Scientist: The target is the ATP-dependent Clp protease adapter protein ClpS from Pseudomonadota: MATTPPDQPPVQPPDHTPSRDSDIGLATRPRRLATKPPTMYQVVLLNDDFTPMEFVVLVLQEFFNKDREAATSIMLKVHMEGRGICGVYPKDIAQTKVEHVMEAARAAGHPLQCICEPVE

The starting binder is a nanobody, numbered sequentially along its chain: DVQLVESGGGLVQPGGSLRLSCAASGFTFNNYIMSWFRQAPGKEREFIGAIVWSGGITYYADSEKGRFTISRDNSKNTLYLQMNSLRPEDTAVYYCAAEPIRDGRLRPRMDYWGQGTLVTVSS

Here is the predicted structure of the unmutated complex.
Amino acid sequence: MATTPPDQPPVQPPDHTPSRDSDIGLATRPRRLATKPPTMYQVVLLNDDFTPMEFVVLVLQEFFNKDREAATSIMLKVHMEGRGICGVYPKDIAQTKVEHVMEAARAAGHPLQCICEPVE
Amino acid sequence: DVQLVESGGGLVQPGGSLRLSCAASGFTFNNYIMSWFRQAPGKEREFIGAIVWSGGITYYADSEKGRFTISRDNSKNTLYLQMNSLRPEDTAVYYCAAEPIRDGRLRPRMDYWGQGTLVTVSS
């Protein structure tokens, strides 16, 4: 069962799907070869009543490579405005960052919420 | 007793500048986040910006675009708001506020507020 979870609507071609995906040189139209840039995703932290501010600074330094000043500035944005962007990545990397942050938060006993969303 | 006292408000012409001050009595700003807010008549209180005192790191609301600068004078334990290119829309009561950073949680909770200083921008 090798179906990757699709998180985009099928662009389908009339599906084409099934039986011909291994299909070197078979694409007669360049539709899949269009030069559309990949969708980038932003990773976002949301505030809450229980997560310590200091934990958020550590998360930003550890998982998003921010120095202390940048991490503190992003934490202040989350604190004062409810959400802050940690970084922008291709989808798979953004999802992995969310998972790592959520794992670290749970292990530390904090309800910190981390999401990713497409950048328009 | 702990008090925050704003000063420096007044009447100013459009295009003018003012510097507001906020001084503590009864505590020092060490280990605090200090913030400026304003409230225009009939409107909700609006966040302007904040400074983490010990590191001097500032953050400004996304709606604020470069006319206002927050600074501090550690020797006087005083917070400043420099406001330039003032417009009639900046007419409001300006407040400073403080919350401790140690043991602080991710949602803000301001422990101390000043009584405010009125800024009127009018011809």

Colleague: Every structure and every effect on binding here comes from computation, not from experiment.

Scientist: The first round is R102W/G104N/L106R/M110L, in the binder's CDR3. R102 grazes target E54, G104 shares a backbone hydrogen bond with target M53, and M110 rests on target M80. L106 nestles among target N47, T51, V56 and V78. Is it true that this variant binds more poorly than the start?

Colleague: Yes, it is predicted to. No reliable pose emerges, so its contacts are unknown. Putting a charged arginine into L106's partly hydrophobic pocket is a plausible cause, but the substitutions cannot be separated.

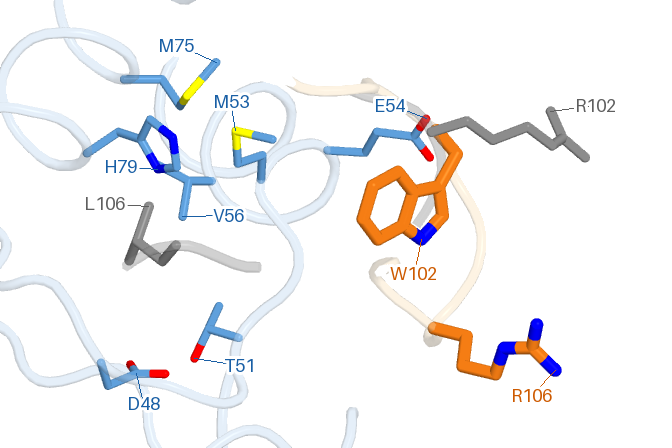
Binder L106R and R102W, laid onto the earlier design's pose near target T51, E54, V56 and H79, with old side chains gray, new ones orange and target residues blue. Dashes in these pictures mark polar contacts in a single prediction; the text counts only contacts that most of the models share.

Scientist: Next is I33L/R107H. In CDR1, I33 touches target M53 and L76, while R107 in CDR3 forms a salt bridge with target D49 and a backbone hydrogen bond with D48. Does the pair reduce affinity?

Colleague: Yes, predicted affinity decreases. L33 keeps target L76 but loses M53. H107 still touches target D49 and gains a backbone hydrogen bond to H79, but the salt bridge and the D48 bond disappear. A mostly neutral histidine probably suits this acidic loop less well, though either substitution could be responsible.

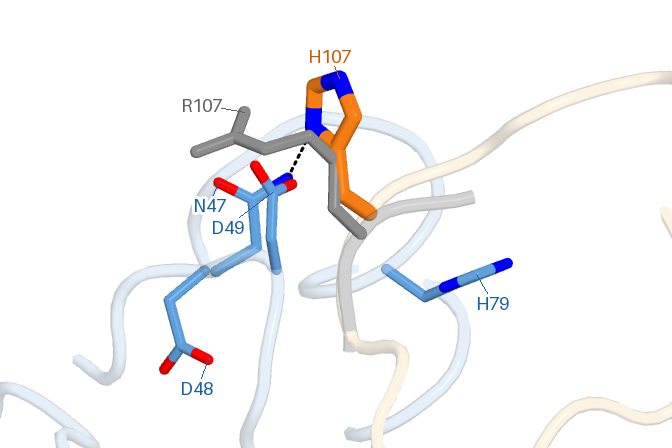
Binder R107H beside target N47, D48, D49 and H79.

Scientist: G104R alone adds a side chain where glycine bonds to the backbone of target M53. Would that compromise the binder's hold?

Colleague: Yes, the modelled hold weakens. R104 keeps the backbone bond, and both it and binder L106 now lean on target M53. Those added contacts don't explain the loss.

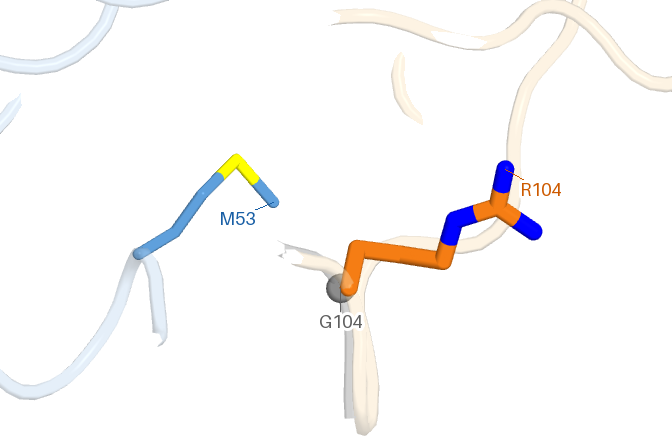
Binder G104R beside target M53.

Scientist: P108 in CDR3 sits against target H79 and M80. Would P108R bind better or worse than the running best?

Colleague: Worse, by the prediction, and it yields no dependable pose. My inference is that a long, charged side chain fits poorly against that part of the target helix.

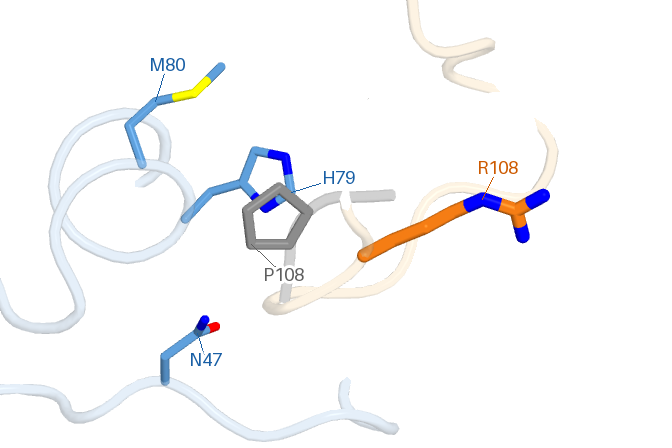
Binder P108R near target N47, H79 and M80.

Scientist: Now S35Y/G104A/R105L/L106V. S35 in CDR1 just brushes target M80, and R105 lies along target D49, F50 and P52. G104 has its backbone bond, and L106 its pocket. Is this a stronger binder?

Colleague: No, it is predicted to be weaker, again without a trustworthy pose. Valine may be too short for the pocket, or tyrosine too bulky beside target M80, but neither is tested alone. The start remains the running best.

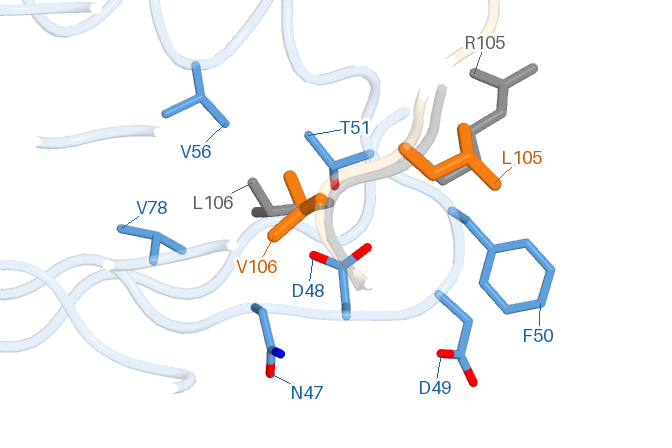
Binder L106V and R105L among target N47, D49, F50, T51, V56 and V78.

Scientist: P108A replaces the proline against target H79 and M80 with alanine. Is it fair to expect poorer binding?

Colleague: No, predicted binding is far stronger, and this becomes the running best. A108 keeps both contacts and adds a backbone-to-backbone hydrogen bond with target H79. Proline lacks the amide hydrogen to donate such a bond. Alanine has one, probably without the problems that arginine's bulk or charge brings here. Binder F47 also reaches target E81, and binder R107 reaches target N47.

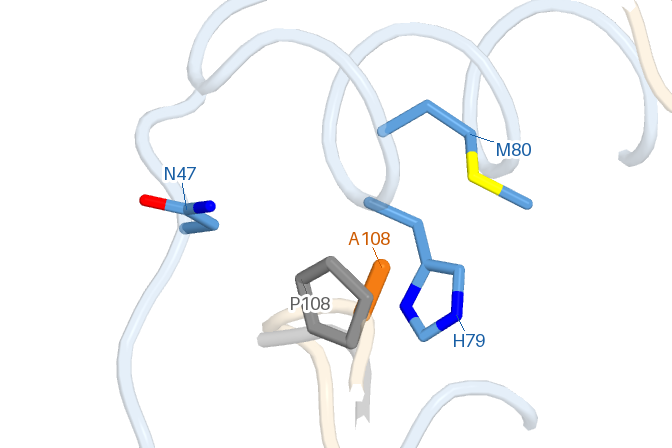
Binder P108A near target N47, H79 and M80.

Scientist: On that design comes F29N/R105G. F29 in CDR1 has no lasting target contact, while R105 touches target D49 and F50 and makes a backbone hydrogen bond to H79. Does affinity fall?

Colleague: No, computed affinity rises, and both substitutions carry forward. G105 bonds to the backbone of target F50 and T51. Binder I101 and L106 gain contact with target M53, and L106 also with M75, although binder G104 loses its backbone bond. Glycine's flexibility may let the loop settle closer, but F29N could contribute too.

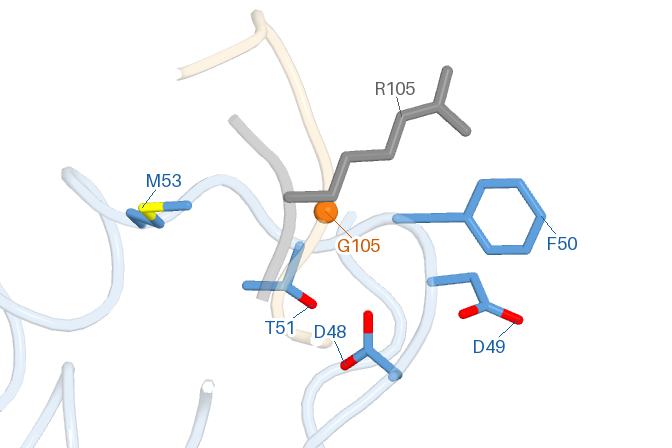
Binder R105G beside target D48, D49, F50, T51 and M53.

Scientist: Consider I57T/Y59W/I101L/G104N. In CDR2, I57 rests on target E69 and T72, and Y59 touches target L76 and hydrogen-bonds to K77 and E81. I101 meets target M53, while G104 skims the preceding target loop. Would the hold suffer?

Colleague: Yes, it is predicted to suffer badly. T57 loses steady contact, and W59 lies against target S73, L76 and M80 without tyrosine's hydrogen bonds. L101 retains target M53 and N104 remains marginal, so the CDR2 changes seem the likelier cause.

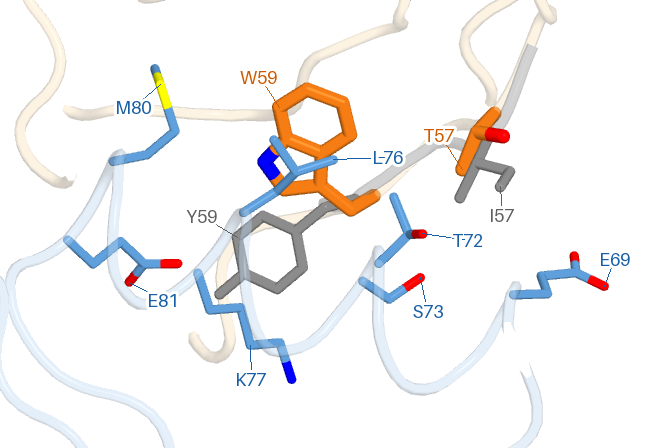
Binder Y59W and I57T along target E69, T72, S73, L76, K77, M80 and E81.

Scientist: I33T/G105L changes the isoleucine on target M53 and L76 and the glycine bonded to target F50 and T51. Better or worse than the running best?

Colleague: Far worse, according to the prediction. T33 makes no stable contact. L105 touches target F50 and gains a backbone hydrogen bond to H79, but gives up glycine's bonds, and binder I101 leaves target M53. Both a smaller, polar residue at 33 and added bulk at 105 could hurt.

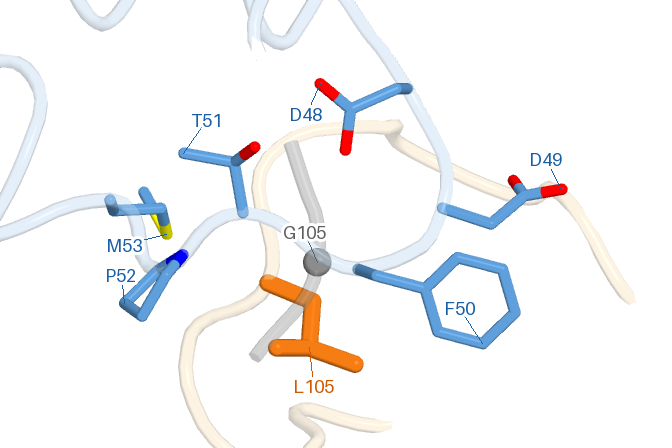
Binder G105L beside the target stretch from D48 to M53.

Scientist: What about I57D/G105K/R107S/M110G? I57 contacts target E69 and T72, G105 bonds to the target backbone, R107 pairs with target D49, and M110 meets target M80. Is this variant stronger?

Colleague: No, it is computed to be much weaker. D57 gains a salt bridge with target R68 and a hydrogen bond to T72, and K105 lies on target F50 and P52. But S107 and G110 lose steady contact, and binder L106 slips from target N47 and V56. The new polar contacts apparently cannot offset the disruption of CDR3.

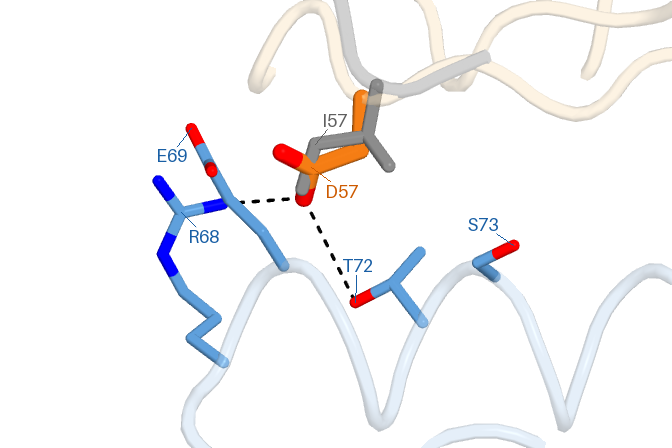
Binder I57D near target R68, E69, T72 and S73.

Scientist: G105P changes only the glycine bonded to target F50 and T51. Is it true that this binds more poorly?

Colleague: Yes, far more poorly in the prediction. P105 touches target D49, but glycine's backbone bonds are gone, and binder R107 loses its bond to target H79. Proline's rigid ring and missing amide hydrogen probably prevent the arrangement that glycine allows.

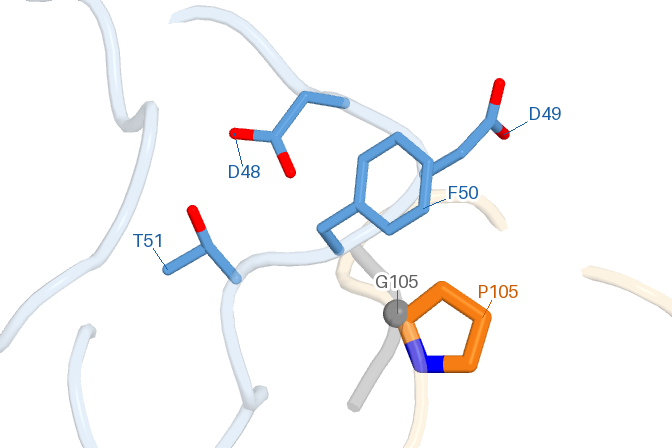
Binder G105P beside target D48, D49, F50 and T51.

Scientist: I57Y puts an aromatic ring where isoleucine meets target E69 and T72. Does it reduce affinity?

Colleague: No, predicted affinity is about steady, and the running best keeps I57. Y57 touches the same residues, while binder Y59 gains target M80 and loses its hydrogen bond to K77. Either large side chain seems able to cover this patch of helix.

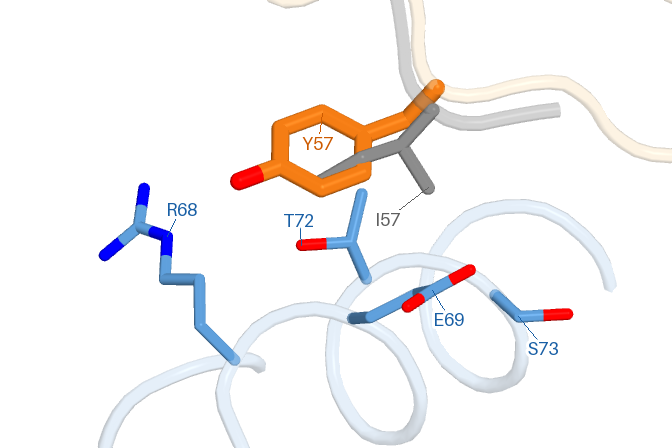
Binder I57Y near target R68, E69, T72 and S73.

Scientist: Next is N30D/S35V/G55S/G104R. Binder N30 and G55 have no steady target contact, S35 grazes target M80, and G104 skims target D49 through P52. Would this compromise the hold?

Colleague: Unlikely; the modelled hold tightens, and this becomes the running best. V35 sits against target M80, R104 against target M53, and binder T58 gains a backbone hydrogen bond to target S73, although G105 loses its backbone bonds. Covering the methionines may help, but no single substitution earns the credit. G104R alone is unfavorable in the starting design, so either its surroundings matter, perhaps having glycine rather than arginine next door, or the other changes outweigh it.

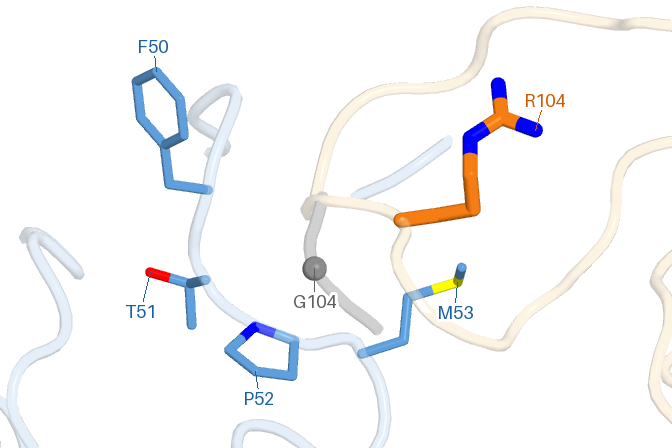
Binder G104R beside target F50, T51, P52 and M53.

Scientist: R104G/G105R swaps the arginine on target M53 with the glycine that now only brushes the target. Would that bind better or worse?

Colleague: Worse, as predicted by the computation. G104 regains its backbone bond with target M53, and R105 touches target D49 and F50 and bonds to H79. However, binder L106 trades its packing against target H79 for a backbone hydrogen bond, and binder R107 loses its bond there. This suggests that glycine at 105 helps its neighbors sit well, even without backbone bonds of its own.

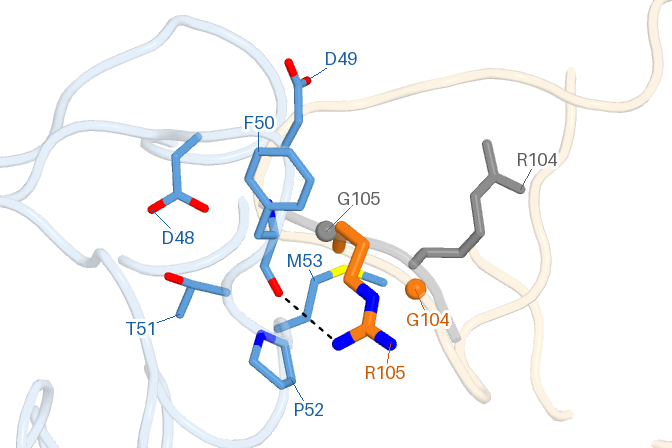
Binder G105R and R104G along the target stretch from D48 to M53.

Scientist: I57K/I101P replaces the isoleucine on target E69 and T72 and the one on target M53. Is it stronger than the running best?

Colleague: No, it is predicted to be far weaker. K57 forms a salt bridge with target E69, but P101 has no steady contact. Binder I33 loses target M53 and L76, and binder V52 also loses L76. Proline may distort CDR3, and an added charge pair seems poor compensation for the lost hydrophobic contact.

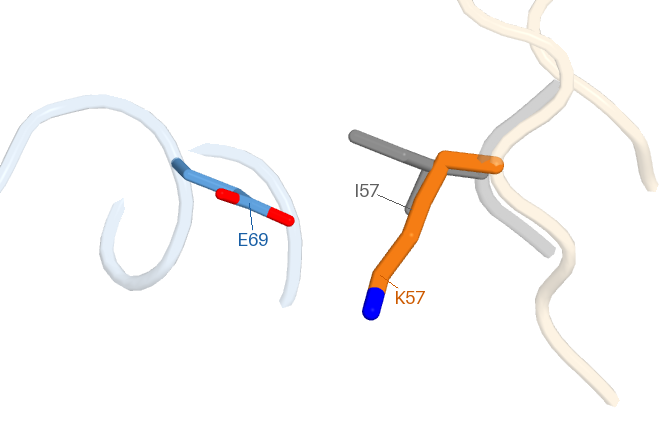
Binder I57K beside target E69, with the old binder laid onto the new pose.

Scientist: Which design comes out best overall?

Colleague: The one carrying F29N/N30D/S35V/G55S/G104R/R105G/P108A. It has a confidently modelled interface and is predicted to bind far better than the start: DVQLVESGGGLVQPGGSLRLSCAASGFTNDNYIMVWFRQAPGKEREFIGAIVWSSGITYYADSEKGRFTISRDNSKNTLYLQMNSLRPEDTAVYYCAAEPIRDRGLRARMDYWGQGTLVTVSS

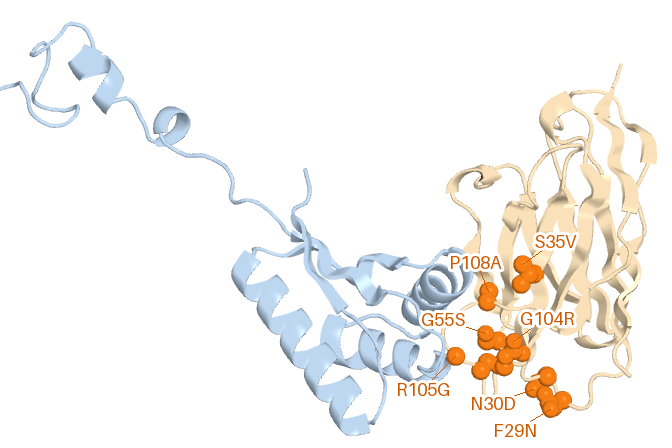
The whole final complex, with the target pale blue, the binder pale orange and side chains that differ from the start as orange spheres.

Scientist: So what does this target want from a binder?

Colleague: The predictions favor a CDR3 that seats leucine 106 among target M53, V56, M75 and V78, with arginine 107 pairing with target D49. The clearest single gain is alanine at 108, small and able to bond to the backbone of target H79. Glycine is favored at 105, while arginine at 104 succeeds only in combination.

Around that loop, they favor hydrophobic cover: binder I33 and I101 on target M53, binder I33 and V52 on target L76, and binder V35, F47 and M110 on target M80. Binder Y59 adds hydrogen bonds to target K77 and E81, and position 57 accepts isoleucine or tyrosine.

They disfavor proline at binder 105 or 108 and arginine at 108. With less certainty, because the substitutions come in groups, they also argue against replacing I33, Y59, L106 or R107, putting proline at 101, or giving up hydrophobic contact for a salt bridge at 57.